# Antibody Fv substitutions against a Streptomyces acyl carrier protein

Target, an acyl carrier protein from Streptomyces: MTEQLSRLVAGFVPDAAGPIAPDRTLLEHGIDSINLMNLRFEITERFGRTLPLQLLSESTVPALAAHLSADRAHDRA

Starting Fv, with heavy (HC) and light (LC) chains each numbered sequentially: VH: EVQLQESGPSLVKPSQTLSLTCSVTGDSITNSDWSWIRKFPGNKLEYMGYIDYSGGTNYHPSLKSRISITRDTSKNQHYLQLSSVTTEDTATYYCANLTQFYWGEGTLVTVSA VL: DIVLTQSPATLSVTPGDSVSLSCRASQSVQSVLHWYQQKSHESPRLLIKYASILASGIPSRFSGSGSGTDFTLSINSVETEDFGMYFCQQMYSTPLTFGGGTKLEIK

Backbone model:
């Protein structure tokens, strides 16, 4: 899951930020608001979970993997 | 149901500032990004800018020297100001939420002497 | 800026015909491309989101395809209510941009 999420997230952050680092949040990778919402849409489509925007922006990729693994039933919207 | 309504003057003189209000009902403006788009005569659409959920802004580079988008979260409104208008700014102005796909009814603003 | 080029500019058809409208991006927008319909004196109406996902309440005669730079909106068996303007819009990179539009009109 973490490697899959890293590839997905890489499509929504600036290339200038470099490779996705496991200890940096999406915000620290430079994701903008539009791509944050586009990423949330993709996460909903692929994983059936709709995350709050603030949680998404403040998460590292490993933290996102943990959120998606732990809380599948509450985020079906 | 989320609804957006533009309001403001329909006639503005050249060199003045165009000022519009978007009133949002059915959701808080702090839950999404809110955009201004205009449609010129001839059916060309132009993105002008947005204000994001945290109050940050993004403007089209061609408008950056003249545009300001602001909000009042207590009124659940966001605002467009476009300074130094010319007749080329005559258009129908829309507020929209482009990530959830809500649009206002649009308001025609004519810039004329 | 990512330029979206729509073709044809005008498409004249008889109700019952099937049509395809093209949108080409000057650089990849992945699948972050939306299609809108706009009739006279109305606000834009979302038809297709993210290149291929039919919006809620839109008839199944509408479909979208493509990714990257080449996108198609298809209407199978055009109905009289379908006449109007069609716009593509990319939301991959700021500034957000719209195509120049395709006018669908009765022959």
């Amino acid at each position: 899951m973490t490697e899959q999420l890293s590839r997905l997230v890489a499509g929504f952050v600036p290339d200038a930020a470099g490779p996705i680092a496991p200890d940096r949040t999406l915000l620290e990778h430079g994701i903008d608001s539009i791509n944050l919402m586009n990423l949330r849409f993709e996460i909903t489509e692929r994983f059936g979970r709709t995350l709050p925007l603030q949680l998404l922006s403040e998460s590292t990729v490993p933290a996102l993997a943990a959120h998606l693994s732990a809380d599948r039933a509450h985020d079906r919207a | 149901e989320v609804q957006l309504q533009e309001s403001g003057p329909s006639l503005v003189k050249p060199s003045q500032t165009l000022s519009l209000t978007c009133s949002v009902t059915g959701d808080s403006i702090t839950n999404s990004d809110w955009s201004w788009i205009r449609k010129f005569p001839g059916n060309k659409l132009e993105y002008m800018g947005y204000i994001d959920y945290s109050g940050g802004t993004n403007y089209h580079p061609s408008l950056k020297s003249r545009i300001s988008i602001t909000r009042d979260t207590s009124k659940n409104q966001h605002y467009l100001q476009l300074s130094s208008v010319t007749t080329e700014d005559t258009a129908t102005y829309y507020c929209a939420n482009l990530t959830q796909f809500y649009w206002g009814e649009g308001t025609l603003v004519t810039v004329s002497a | 800026d990512i330029v979206l080029t729509q073709s044809p500019a005008t498409l004249s058809v008889t109700p019952g015909d099937s049509v395809s409208l093209s949108c080409r991006a000057s650089q990849s927008v992945q699948s972050v491309l939306h299609w809108y319909q706009q009739k006279s004196h109305e606000s834009p109406r979302l038809l297709i989101k993210y290149a291929s996902i039919l919006a809620s309440g839109i008839p199944s005669r509408f479909s979208g395809s493509g990714s990257g730079t080449d996108f198609t909106l298809s209407i199978n068996s055009v109905e009289t209510e379908d006449f109007g303007m069609y716009f593509c819009q990319q939301m991959y990179s700021t500034p957000l941009t719209f195509g120049g539009g395709t006018k669908l009109e009765i022959k």

All structures and binding effects described here came from computation, not measurement.

## HC D33E + HC Y50H + LC I53V + LC L96V

Checked in silico, this mutant looked like a downgrade from the starting design, which remained the current lead. In that design, HC Asp33 hydrogen-bonded to target Ser33, HC Tyr50 and LC Leu96 lay against target Ile34, and LC Ile53 met target Phe41. The mutant could not be placed reliably, so a loss of nonpolar contact from the smaller side chains was only a possible explanation.

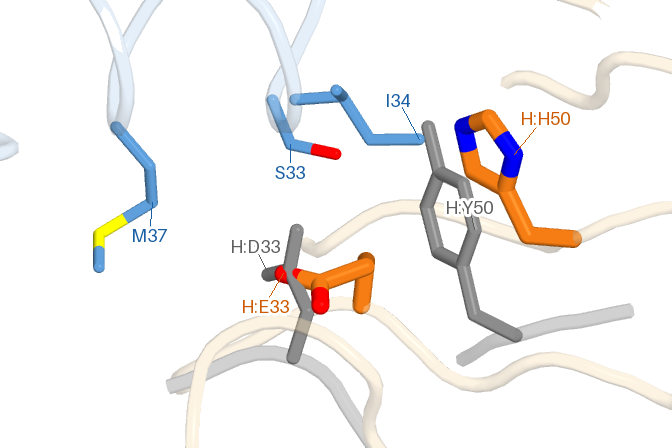
HC D33E and HC Y50H near target Ser33, Ile34 and Met37, with old side chains gray, new ones orange and target residues blue. Each close-up shows one of several predicted models, with close polar atoms joined by dashes; the discussion ignores those that don't recur across predictions.

## HC Y53N + LC L96Q

Here the two substitutions lowered predicted binding. HC Tyr53, in CDR-H2, had rested on target Leu36, and LC Leu96, in CDR-L3, on target Ile34. No dependable pose emerged, but polar amides were plausibly poor partners for these two hydrocarbon side chains.

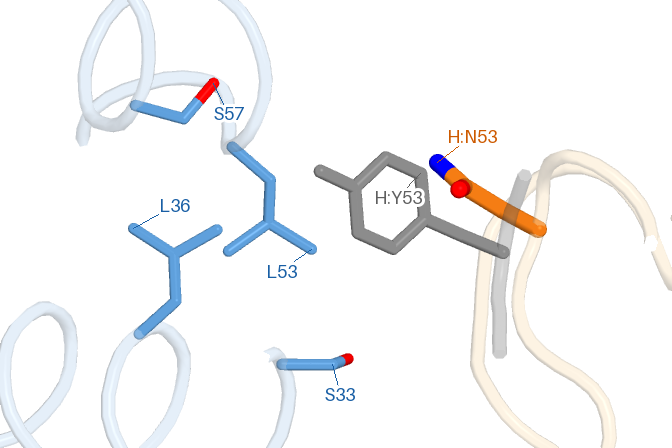
HC Y53N, overlaid on the earlier pose, with target Ser33, Leu36, Leu53 and Ser57.

## LC Q30R

The binder was altered by LC Q30R. Its predicted grip was thereby tightened, and the mutant became the current lead. LC Gln30, in CDR-L1, had made no lasting contact, whereas the arginine lay against target Gly11 and hydrogen-bonded to its backbone. Arginine's length and hydrogen-bond donors probably let it reach an unused anchor. HC Tyr53 also gained contact with target Leu53.

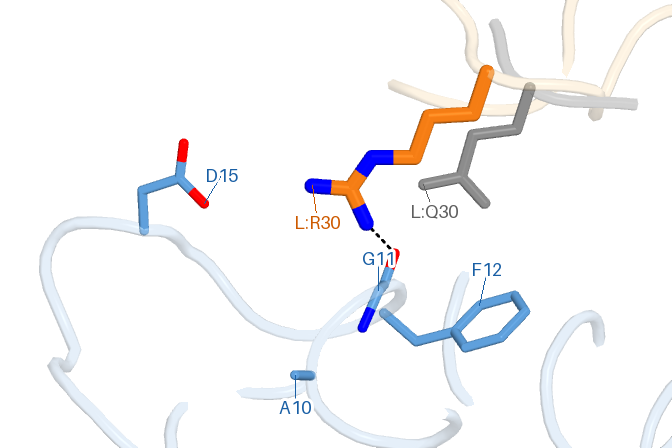
LC Q30R beside target Ala10, Gly11, Phe12 and Asp15.

## HC Y50F + HC D52R + HC T99A + LC I53V

Checked in silico, this combination looked like a large downgrade. In the current lead, HC Tyr50 touched target Ile34, HC Asp52 target Ser33, HC Thr99 target Met37, and LC Ile53 target Phe41. A bulky charge reversal at HC position 52 or the trimming of the other three side chains could have been responsible; without a credible pose, the cause stayed open.

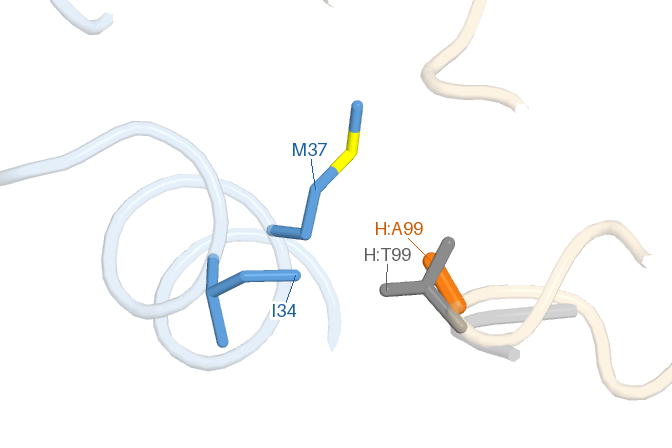
HC T99A, overlaid on the earlier pose, with target Ile34 and Met37.

## LC R30K + LC L96M

Here the pair sharply lowered predicted binding. Lysine kept the charge of LC Arg30 but lacked its broad guanidinium group, which may have mattered at target Gly11. Methionine put a flexible chain where branched LC Leu96 had met target Ile34. The complex could not be modelled with confidence, and neither seemingly conservative substitution could be singled out.

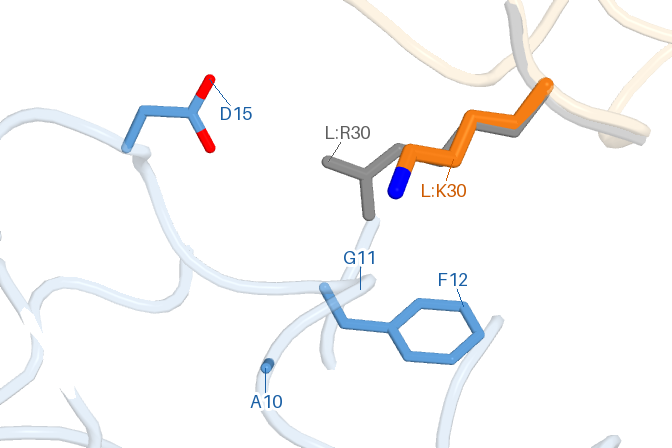
LC R30K, overlaid on the earlier pose, with target Ala10, Gly11, Phe12 and Asp15.

## LC Y92W

The binder was altered by LC Y92W, in CDR-L3. Its predicted grip was thereby loosened. The backbone of LC Tyr92 had hydrogen-bonded to target Asn35; with tryptophan, that bond moved to target Asn38, and the residue contacted target Phe12, Asn38 and Glu42.

The pose also shifted. LC Arg30 gained a salt bridge to target Glu42, and LC Ser31 and LC Val32 reached target Phe41, but HC Asp33, HC Asp52 and HC Tyr53 lost contact with target Met37, Ser33 and Leu36, respectively. The LC gains apparently did not cover the HC losses.

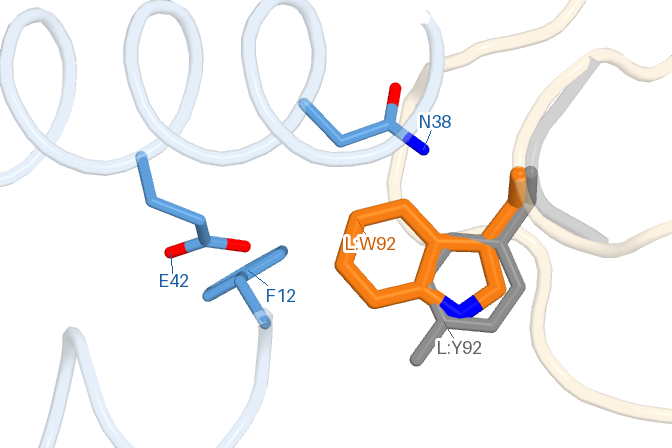
LC Y92W with target Phe12, Asn38 and Glu42, the old binder overlaid on the new pose.

## HC D33I + HC Y53F + LC V32F + LC I53W

Checked in silico, this mutant looked like an upgrade, and it became the current lead. HC Ile33, in CDR-H1, gave up the aspartate's hydrogen bond to target Ser33 but lay against both that residue and target Met37. HC Phe53 kept target Leu36 and Leu53 and added target Gln54. LC Val32 had only grazed target Asn38, whereas LC Phe32 covered it and target Phe12. LC Trp53, in CDR-L2, extended from target Phe41 to Glu45.

Elsewhere, HC Asp52 gained a hydrogen bond to target Ser33, and LC Tyr50 lost one to target Asn38. Broader nonpolar coverage probably explained the gain, though no single substitution could be credited.

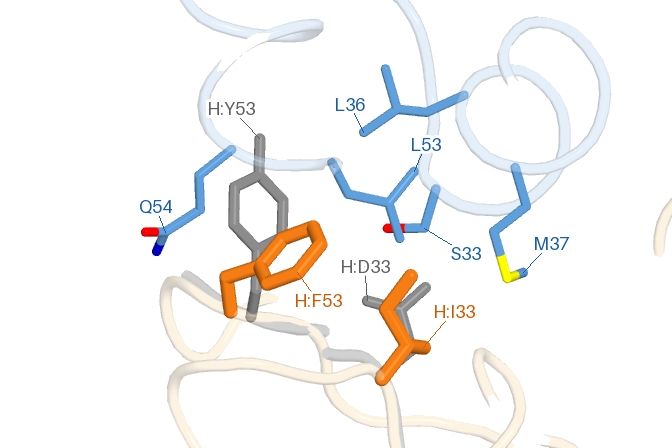
HC Y53F and HC D33I with target Ser33, Leu36, Met37, Leu53 and Gln54, the old binder overlaid on the new pose.

## HC Y50I + LC Y92W

Here the two substitutions raised predicted binding, and both were carried into the current lead. HC Ile50 kept the tyrosine's contact with target Ile34 but not with target Ser33, to which HC Asp52 also lost its hydrogen bond. LC Tyr92 had only brushed target Ile34, Asn35 and Asn38; LC Trp92 settled against target Phe12 and Asn35, with a backbone hydrogen bond to the latter.

LC Y92W alone had been unfavorable in an earlier lead. Its value may therefore have depended on the intervening substitutions or on HC Y50I, or the latter may have supplied the gain itself.

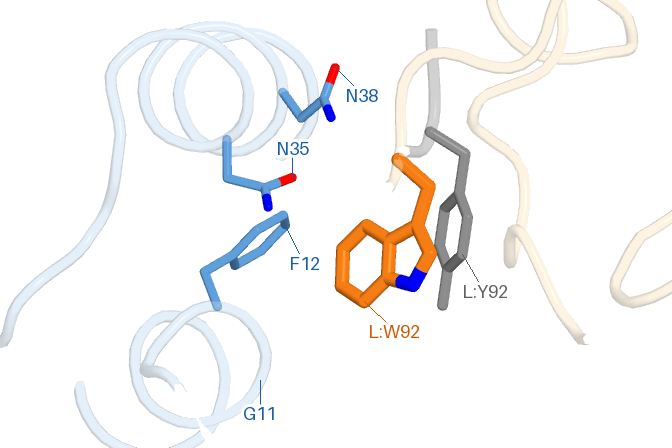
LC Y92W with target Gly11, Phe12, Asn35 and Asn38.

## LC R30E + LC W53T

The binder was altered by LC R30E + LC W53T. Its predicted grip was thereby greatly loosened. In the current lead, LC Arg30 bonded to the target's Gly11 backbone and formed a salt bridge with target Glu42, while LC Trp53 covered target Phe41. Neither replacement held a stable contact, and LC Trp92 let go of target Asn35. The glutamate was probably repelled by target Glu42, and the threonine was probably too short for the aromatic ring.

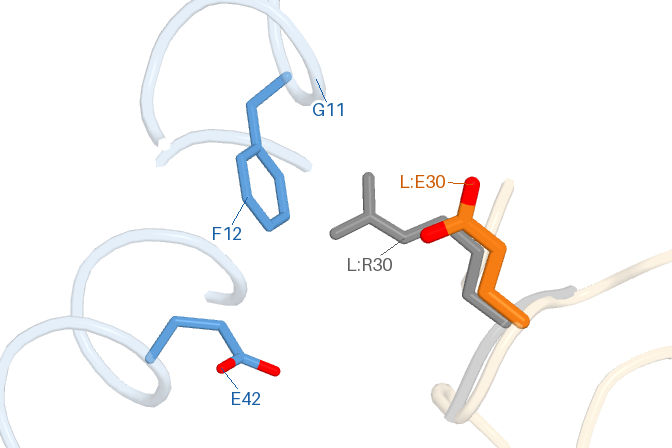
LC R30E with target Gly11, Phe12 and Glu42.

## HC F53Y + LC F32V + LC W53T + LC W92F

Checked in silico, this set looked like a downgrade. HC Tyr53 kept target Leu36, Leu53 and Gln54 and hydrogen-bonded to target Ser57, and LC Tyr50 regained its bond to target Asn38. However, LC Val32 lost target Phe12 and Glu42, LC Thr53 scarcely reached target Phe41, and LC Phe92 only skimmed target Asn35 and Asn38. The LC Arg30 salt bridge also disappeared. The added hydrogen bonds seemingly could not offset shrinking three LC aromatics.

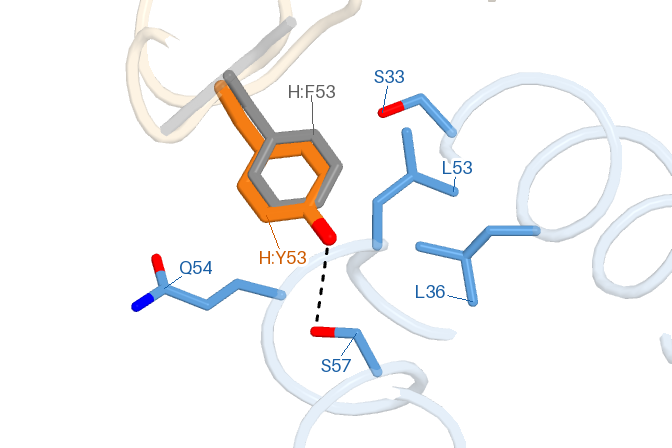
HC F53Y with target Ser33, Leu36, Leu53, Gln54 and Ser57.

## HC D52E + HC F53V + LC F32Q + LC Y50E

Here the four substitutions lowered predicted binding steeply. Three rings were removed: HC Phe53 from the patch around target Leu36, LC Phe32 from target Phe12, and LC Tyr50 from target Phe41. The acidic side chain beside target Ser33 was also lengthened. Lost aromatic packing was a reasonable suspect, but no trustworthy pose was available to confirm it.

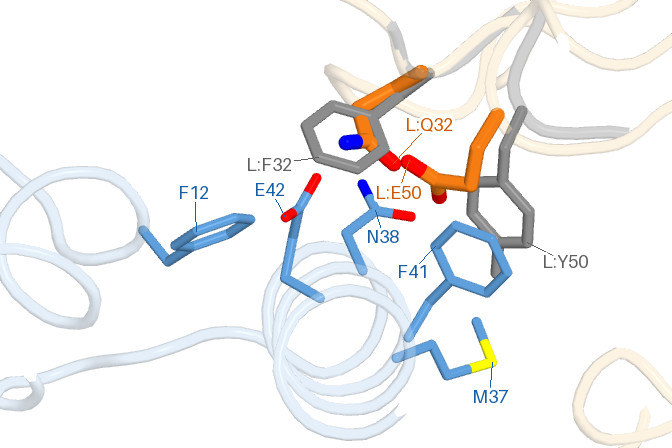
LC F32Q and LC Y50E with target Phe12, Met37, Asn38, Phe41 and Glu42.

## LC M91R

The binder was altered by LC M91R, in CDR-L3. Its predicted grip was thereby weakened. The backbone hydrogen bond to target Asn38 survived, but the methionine's packing against target Ile34 and Met37 did not, and LC Trp92 lost target Asn35. New contacts from HC Leu98 to target Met37 and from LC Trp53 to target Glu45 did not compensate. This nonpolar spot probably had no place for a charge.

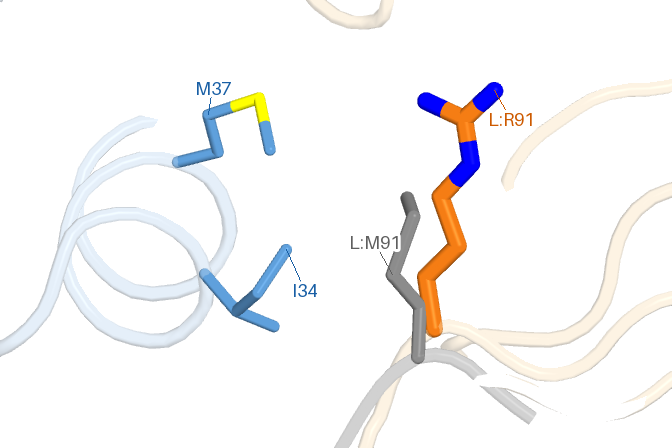
LC M91R with target Ile34 and Met37.

## HC I33F + HC F53I + HC T99L + LC F32K

Checked in silico, this mutant looked like a major downgrade. HC Phe33 added target Ile34, and HC Leu99 added target Phe41. HC Ile53 met target Met37 and Leu53 but lost target Leu36, Gln54 and Ser57. LC Lys32 kept target Phe12 and bonded to the target's Gly11 backbone, while dropping target Asn38 and Glu42.

The pose shifted, and although LC Lys49 formed a salt bridge to target Glu45, LC Arg30 lost both its polar anchors and HC Asp52 left target Ser33. The new contacts appeared to be a poor exchange for the established ones.

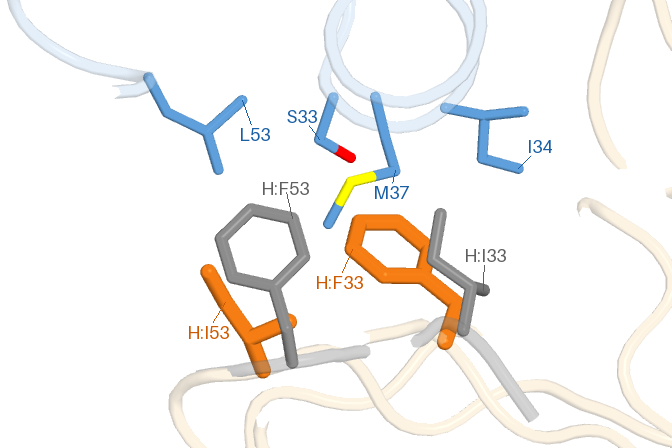
HC I33F and HC F53I with target Ser33, Ile34, Met37 and Leu53, the old binder overlaid on the new pose.

## LC R30S + LC Y50F

Here the pair reduced predicted binding. LC Phe50 lay against target Phe41 just as the tyrosine had, whereas LC Ser30 kept neither the hydrogen bond to target Gly11 nor the salt bridge to target Glu42. The short, neutral serine was the likelier cause, although it was not tested alone.

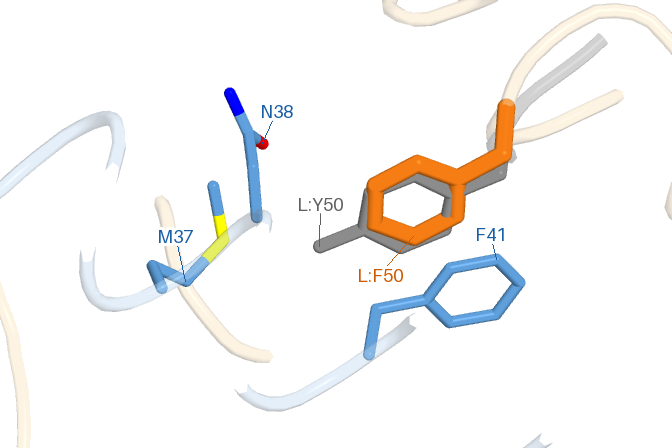
LC Y50F with target Met37, Asn38 and Phe41.

## HC I33L + HC F53N + LC Y50F + LC L96I

The binder was altered by these four substitutions. Its predicted grip was thereby loosened. LC Phe50 and LC Ile96 preserved the contacts with target Phe41 and Ile34. HC Leu33 lost target Met37, and HC Asn53 made only a glancing contact with target Gln54, leaving the patch that phenylalanine had covered. These HC losses offered the simplest explanation.

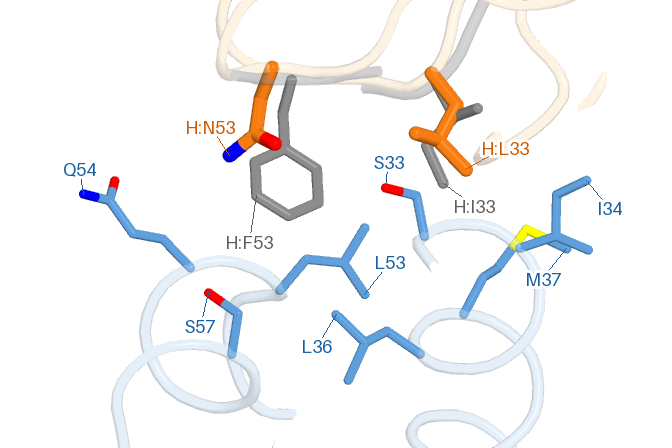
HC I33L and HC F53N with target Ser33, Ile34, Leu36, Met37, Leu53, Gln54 and Ser57.

## HC T99F

Checked in silico, HC T99F, in CDR-H3, looked like a downgrade. The phenylalanine kept the threonine's contact with target Met37 and added target Arg40 and Leu53. However, HC Phe53 lost target Gln54, and LC Arg30 lost its salt bridge. The ring may have been too bulky to fit without disturbing other contacts.

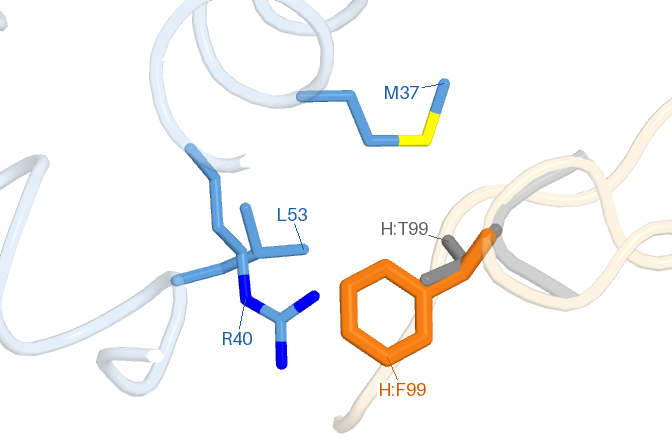
HC T99F with target Met37, Arg40 and Leu53.

## The resulting design and what the predictions favored

The best design carried HC D33I + HC Y50I + HC Y53F + LC Q30R + LC V32F + LC I53W + LC Y92W. It was predicted to bind far better than the starting Fv, with moderate confidence in the modelled interface.

Final sequence: VH: EVQLQESGPSLVKPSQTLSLTCSVTGDSITNSIWSWIRKFPGNKLEYMGIIDFSGGTNYHPSLKSRISITRDTSKNQHYLQLSSVTTEDTATYYCANLTQFYWGEGTLVTVSA VL: DIVLTQSPATLSVTPGDSVSLSCRASQSVRSFLHWYQQKSHESPRLLIKYASWLASGIPSRFSGSGSGTDFTLSINSVETEDFGMYFCQQMWSTPLTFGGGTKLEIK

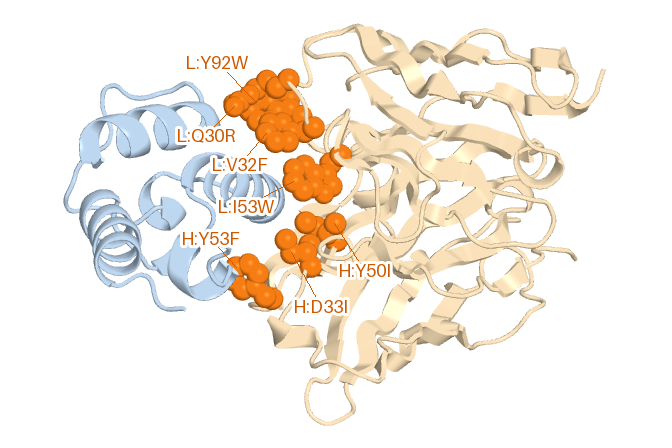
The final complex, with the target pale blue, the binder pale orange and side chains that differ from the start as orange spheres.

The predictions favored nonpolar cover for target Ile34 and Met37, supplied by HC Ile33, HC Ile50, LC Met91 and LC Leu96, with compact HC Thr99 alongside. They favored aromatics on the surrounding patches: HC Phe53 on target Leu36 and Leu53, LC Phe32 and LC Trp92 on target Phe12, and LC Tyr50 and LC Trp53 on target Phe41. The main polar anchors were LC Arg30, reaching the target's Gly11 backbone and Glu42, and backbone hydrogen bonds from LC Met91 and LC Trp92 to target Asn38 and Asn35.

Single substitutions supported arginine at LC position 30 and argued against arginine at LC position 91 and phenylalanine at HC position 99; most other preferences were inferred from combinations. On that evidence, the predictions favored keeping LC Arg30, avoiding small or polar replacements for the aromatics, and distrusting added bulk that won local contacts at the cost of established ones.